Biochemist: The target is a PLD phosphodiesterase domain-containing protein from a Euryarchaeota archaeon: MGLLLIDNEYLPHLKALIETAKSNIDISTFKAEMTHKPRGTALYNFWLQIIEKLKQGIKVRLLLNWHADRRSVAKTNLYVMQQMKQRGADVRFLRNNRCCHAKFVIVDRKKAIIGSHNLSVRSCHNNFEISYILEDQQAIERLQSVFEHSFYDAQKY

The starting nanobody, numbered sequentially along its chain, is: QVQLVESGGGLVQAGGSLRLSCAASGSGFSIDAMGWYRQAPGKQREVVATSKVSGKTRYADSVKGRFTISRDNDKNTVDLQMNNLKPEDTADYYCRAFIKPIGEPEQAYWGQGTQVTVSS

Backbone model:
Amino acid sequence: MGLLLIDNEYLPHLKALIETAKSNIDISTFKAEMTHKPRGTALYNFWLQIIEKLKQGIKVRLLLNWHADRRSVAKTNLYVMQQMKQRGADVRFLRNNRCCHAKFVIVDRKKAIIGSHNLSVRSCHNNFEISYILEDQQAIERLQSVFEHSFYDAQKY
Amino acid sequence: QVQLVESGGGLVQAGGSLRLSCAASGSGFSIDAMGWYRQAPGKQREVVATSKVSGKTRYADSVKGRFTISRDNDKNTVDLQMNNLKPEDTADYYCRAFIKPIGEPEQAYWGQGTQVTVSS
Repeated sequence: MGLLLIDNEYLPHLKALIETAKSNIDISTFKAEMTHKPRGTALYNFWLQIIEKLKQGIKVRLLLNWHADRRSVAKTNLYVMQQMKQRGADVRFLRNNRCCHAKFVIVDRKKAIIGSHNLSVRSCHNNFEISYILEDQQAIERLQSVFEHSFYDAQKY
Repeated sequence: QVQLVESGGGLVQAGGSLRLSCAASGSGFSIDAMGWYRQAPGKQREVVATSKVSGKTRYADSVKGRFTISRDNDKNTVDLQMNNLKPEDTADYYCRAFIKPIGEPEQAYWGQGTQVTVSS
């Protein structure tokens, strides 16, 4: 069926999923950190893993929300956006009043994790969070379609 | 300022061979990954082959066994030997490199491209 990921179980399983990628990685998240702050090492290494996939020629698409009203989130997300763009990821963000609050990762259009976890130190280590590894093909195909439509209309960074 | 310059493209009949070459010019930088990508008319750009400075290579499934990537770390060049070419290999071929200039963050760079046409 699938696997529930509670709290600090998320990041190790996400990193294992990313390791399997052979063609595509699609990421949607509200908040993304790449930081040397305490307990940030595992998340920093996640982004290094994404960079390695880019160097292997794997296509990476990153959809983040950027709102001027959320200055601290915007600064955090902007740093990740810059780092990923510099290495060839397709990075886009939603403008306007719509919040991109959906948090999921799709690998090779066939495997996905969706849930409450942001790619942030608090979500991966502090907060009460639940995510789920999707194995239902129909659900994954629908999630992929949602990502395609949202990403197509998003603003290029 | 670093530039990537491709050469070796051209017209070839199906079943033929071509060798592409890419050189990174300039100084004051290091290069981790280099590789070849291609874009056919009306298609998205796709990876063909990559080579890490360590020598580790990766190929797209569609070219395995026909294409060979090779790299000269001293000259900062990467070559793509393309054998048993098919009309489906017709595309603009682009060199890419992940380059870290001294005092600057690592970035991905593209060459200007070289055209490969495989006639039936």

Structural biologist: All the structures and binding effects here are computed predictions, not measurements.

Biochemist: The first round is D32E/E106D. The nanobody's D32, in CDR1, and E106, in CDR3, both form salt bridges with target K55, and E106 also pairs with R87. Does the variant retain less affinity than the starting design?

Structural biologist: Yes, it is predicted to retain less, and it has no reliable pose. Both charges survive, so side-chain reach may matter. The starting design remains the current lead.

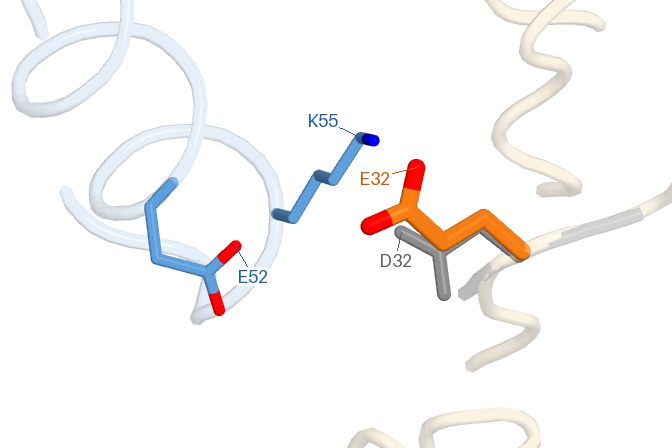
D32E overlaid on the earlier pose, with the old side chain gray, the new one orange, and target E52 and K55 blue. The close-ups each come from a single predicted structure, whose polar contacts are dashed; some don't hold up in repeat predictions, and the text doesn't count them.

Biochemist: I'm thinking about R58G/F98L. R58 in CDR2 rests against target Q56, and F98 in CDR3 against K55 and R87. Worth it?

Structural biologist: Probably not; binding is predicted to fall. The placement is uncertain, but both substitutions remove surface that may support the interface.

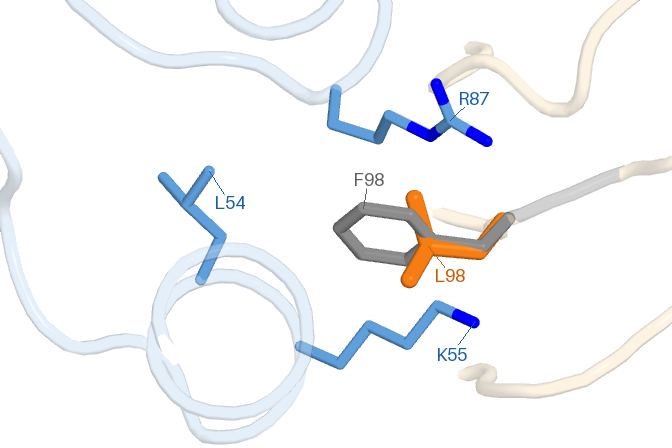
F98L overlaid on the earlier pose near target L54, K55 and R87.

Biochemist: In CDR3, P105 lies against target Q86, while A108 makes a backbone-to-backbone hydrogen bond with Q86 and contacts R87. Does P105D/A108V favour or disfavour binding?

Structural biologist: It strongly favours predicted binding and becomes the current lead. D105 hydrogen-bonds to target Q83, and V108 keeps alanine's contacts. Nanobody R96 gains hydrogen bonds to the target's backbone at L54 and K55, though framework Y37 loses contact with G57. The new bonds and valine's preference for extended backbone could both help, but I can't divide the credit.

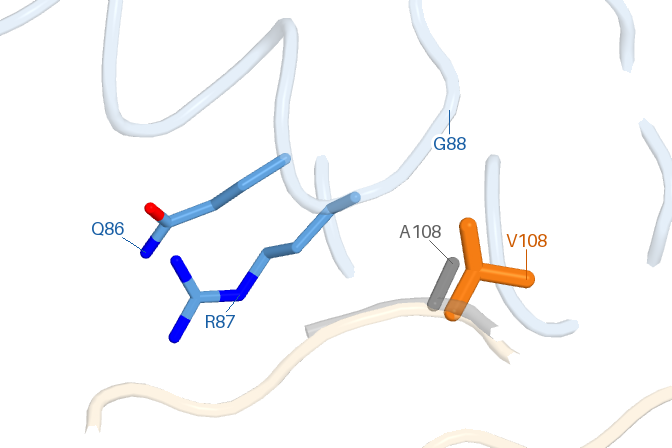
A108V beside target Q86, R87 and G88.

Biochemist: Nanobody A33 sits against target K55, and T50 in CDR2 grazes K55, Q56 and G57. With A33G/T50E, would the complex be more or less stable?

Structural biologist: Much less stable, by prediction, with no dependable pose. Glycine removes a packing methyl group, and glutamate may bring charge where it is poorly accommodated.

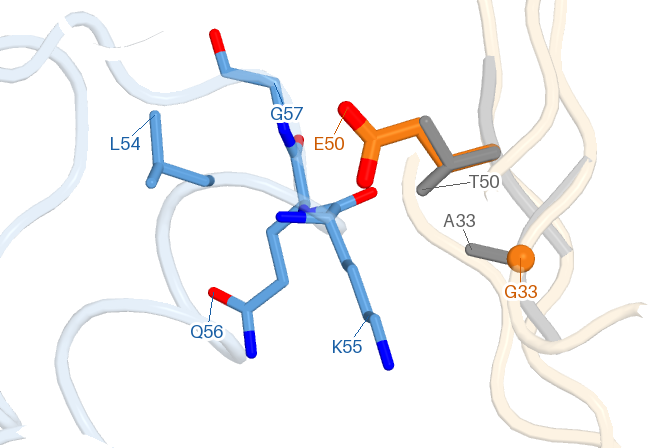
A33G/T50E overlaid on the earlier pose near target L54, K55, Q56 and G57.

Biochemist: Nanobody D32 pairs with target K55 but lies near the like-charged E52, which forms a salt bridge with K52 in CDR2. Does D32T/K52R retain less affinity than the current lead?

Structural biologist: Yes, far less is expected, and the docking is uncertain. Threonine would ease repulsion from E52 but forfeit the K55 salt bridge. Arginine keeps the charge in a different shape.

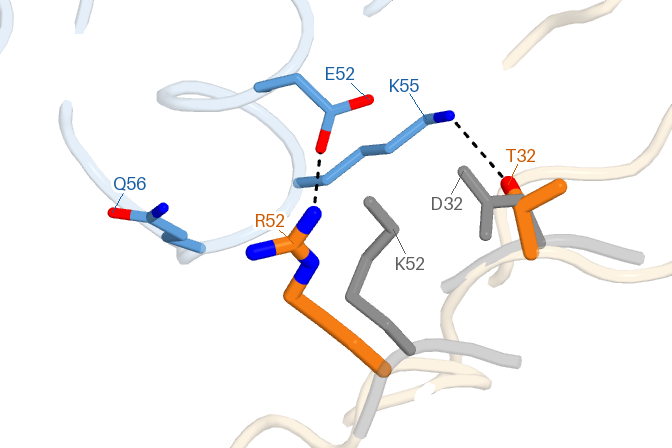
D32T/K52R beside target E52, K55 and Q56.

Biochemist: Is R58N/F98Q worth trying? Nanobody R58 leans on target Q56, and F98 now contacts L54 as well as K55 and R87.

Structural biologist: Probably not; a large loss of binding is predicted, without a clear pose. Asparagine may fall short of Q56, and glutamine is a poor substitute for a nonpolar ring.

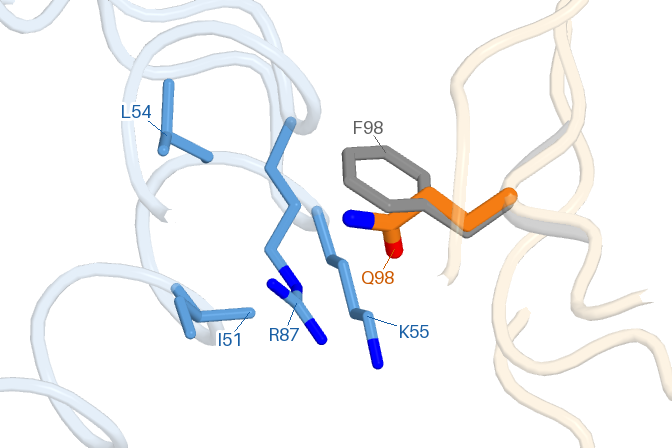
F98Q overlaid on the earlier pose near target I51, L54, K55 and R87.

Biochemist: Comment on D32S/D105T, which replaces the aspartates bonded to target K55 and Q83, respectively.

Structural biologist: It heavily disfavours binding in the model, which finds no convincing placement. Hydroxyls can hydrogen-bond, but they may lack the reach or charge these sites need.

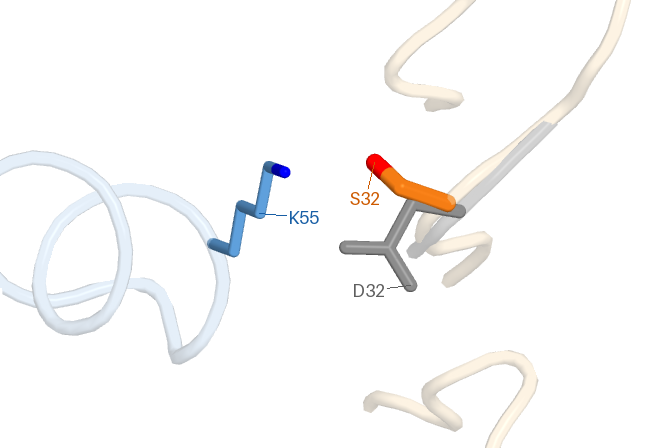
D32S overlaid on the earlier pose near target K55.

Biochemist: F98 covers target L54, K55 and R87, and D105 bonds to Q83. If F98L/D105F went into the nanobody, how would stability change?

Structural biologist: The complex is predicted to be far less stable, and its arrangement is unresolved. Leucine lacks the flat face of F98, while phenylalanine at 105 cannot reproduce aspartate's hydrogen bond. Either could be costly.

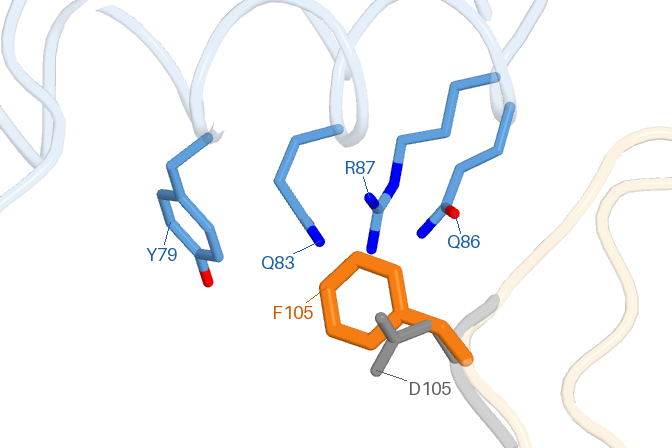
D105F overlaid on the earlier pose near target Y79, Q83, Q86 and R87.

Biochemist: F98Y/D105G changes the same ring and the same partner of target Q83. Does it retain less affinity than the current lead?

Structural biologist: Yes, much less is predicted, with no trustworthy pose. Tyrosine keeps the ring, though its hydroxyl may not fit. Glycine removes the bonding side chain and may loosen CDR3, so I can't single out tyrosine.

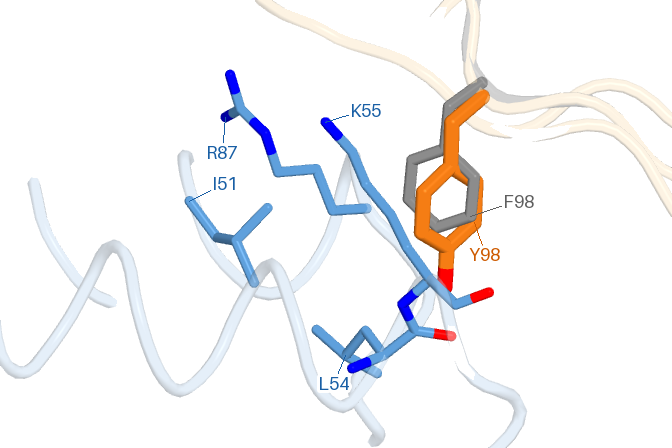
F98Y overlaid on the earlier pose near target I51, L54, K55 and R87.

Biochemist: What about D32H/F98I? Both original residues contact target K55, one through charge and the other through packing. Worth it?

Structural biologist: Probably not; predicted binding drops steeply, and no pose stands out. Histidine lacks the negative charge, and branched isoleucine may fit poorly where a flat ring lay.

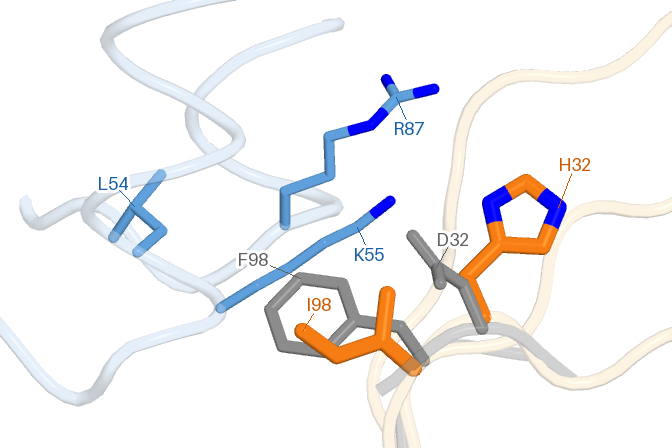
D32H/F98I overlaid on the earlier pose near target L54, K55 and R87.

Biochemist: Nanobody F98 and V108 both press against target R87, and V108's backbone bonds to Q86. Does F98M/V108E favour or disfavour binding?

Structural biologist: It markedly disfavours computed binding, leaving the placement in doubt. Glutamate could in principle pair with R87, but that residue may be better served by the ring and compact nonpolar group it had.

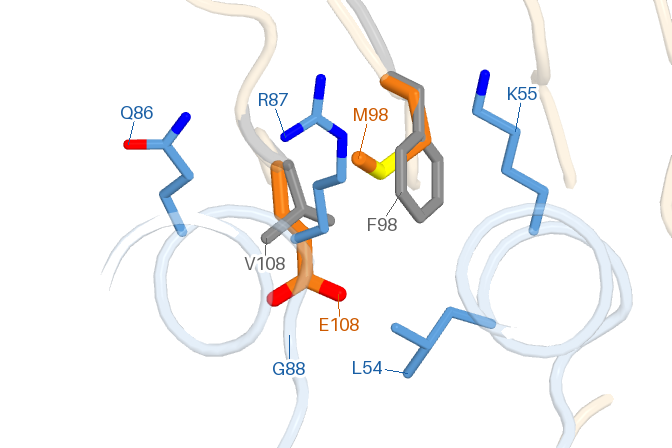
F98M/V108E overlaid on the earlier pose near target L54, K55, Q86, R87 and G88.

Biochemist: Take the nanobody's ring over target L54, K55 and R87 again, and its aspartate at Q83. Would F98H/D105E make the complex more or less stable?

Structural biologist: Considerably less stable, according to the prediction, with no settled pose. Histidine is smaller and more polar than phenylalanine, and glutamate may overshoot Q83.

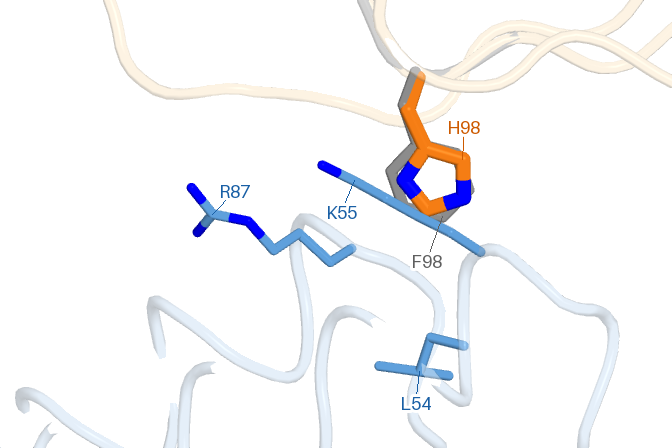
F98H overlaid on the earlier pose near target L54, K55 and R87.

Biochemist: In CDR1, D32 pairs with target K55 and A33 nestles against it. Does D32E/A33W retain less affinity than the current lead?

Structural biologist: Yes, far less is expected, and the pose is unreliable. Tryptophan may crowd K55, although D32E also appears in the weaker first-round variant and could contribute.

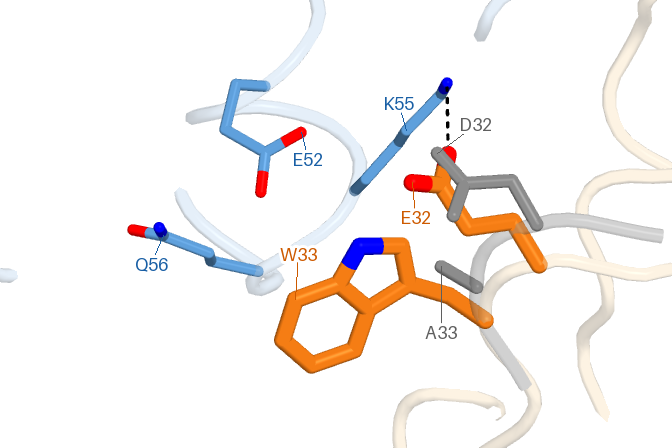
D32E/A33W beside target E52, K55 and Q56.

Biochemist: I'm considering A33V/Q107R. A33 contacts target K55, while Q107 in CDR3 only brushes Q86. Worth it?

Structural biologist: Probably, yes. A gain in binding is predicted, and this becomes the current lead. V33 still contacts K55, R107 lies more fully against Q86, and nanobody Y37 regains its contact with G57. Valine may fill space that glycine leaves empty and tryptophan overfills, but arginine could equally explain the gain.

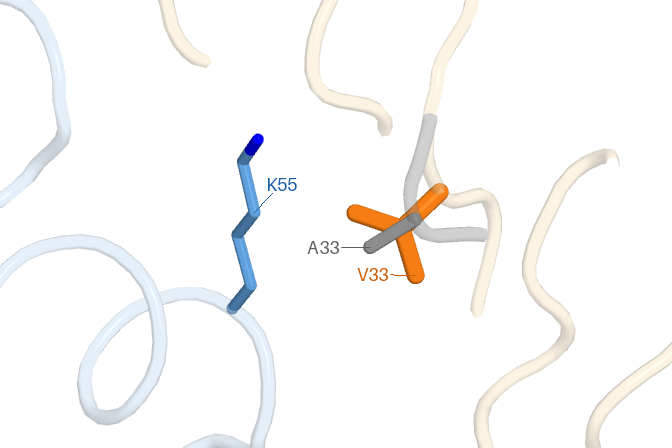
A33V beside target K55.

Biochemist: Nanobody D105 bonds to target Q83, and V108 contacts Q86 and R87. Comment on D105P/V108A, which restores the starting residues.

Structural biologist: It strongly disfavours predicted binding. P105 loses the Q83 bond and only skims Q86, and nanobody E106 loses a backbone hydrogen bond to Q86. A108 keeps valine's contacts. That points toward position 105, although a contribution from valine remains possible.

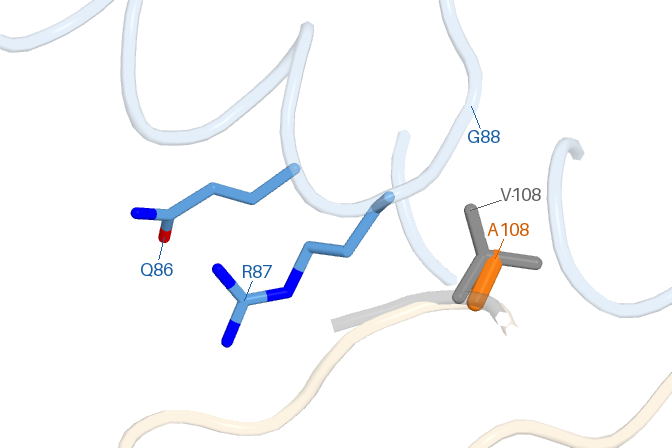
V108A beside target Q86, R87 and G88.

Biochemist: Nanobody T50 lightly touches target K55. E106 forms salt bridges with K55 and R87, plus that backbone bond to Q86. Would T50I/E106P make the complex more or less stable?

Structural biologist: Much less stable in the model, with no credible pose. Proline has neither the charge nor a backbone NH, and it constrains the loop. Isoleucine's own effect is unclear.

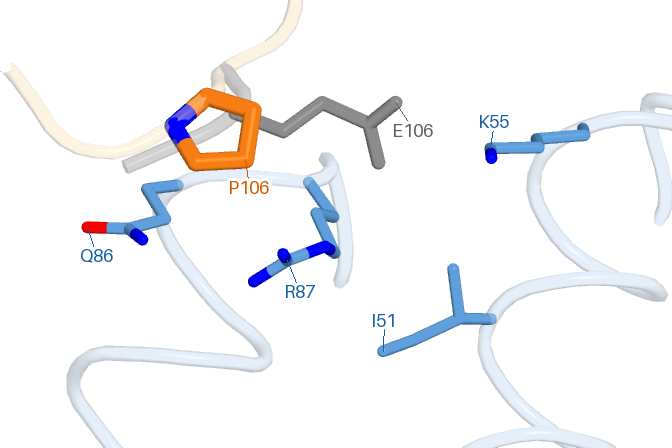
E106P overlaid on the earlier pose near target I51, K55, Q86 and R87.

Biochemist: Which design is best overall?

Structural biologist: The one carrying A33V/P105D/Q107R/A108V. Its predicted binding is far better than the starting design's, with moderate confidence in the interface. Its sequence is: QVQLVESGGGLVQAGGSLRLSCAASGSGFSIDVMGWYRQAPGKQREVVATSKVSGKTRYADSVKGRFTISRDNDKNTVDLQMNNLKPEDTADYYCRAFIKPIGEDERVYWGQGTQVTVSS

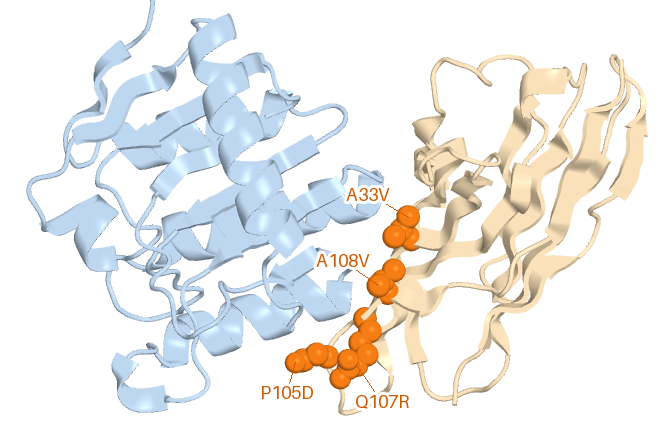
The final complex, with the target pale blue, the nanobody pale orange, and side chains that differ from the start as orange spheres.

Biochemist: What does this target want from a binder?

Structural biologist: The predictions favour gripping two helical segments, around target K55 and R87, with acids and nonpolar packing. On the nanobody, that means aspartate at 32 and glutamate at 106 for salt bridges, phenylalanine at 98 across L54, K55 and R87, and compact valines at 33 and 108. D105 bonds to Q83, R107 lies along Q86, and the backbone at 106 and 108 bonds to Q86.

Around that core, the favoured design has nanobody K52 paired with target E52, R58 against Q56, and R96 bonded to the backbone of L54 and K55. Framework Y37 and V47 cover target G57, while Q44 and R45 bond to K59.

The predictions argue against removing those acids or changing their length, replacing F98, putting glycine or tryptophan at 33, or placing proline at 105 or 106. Every mutation comes paired with another, so these preferences at individual positions remain inferences.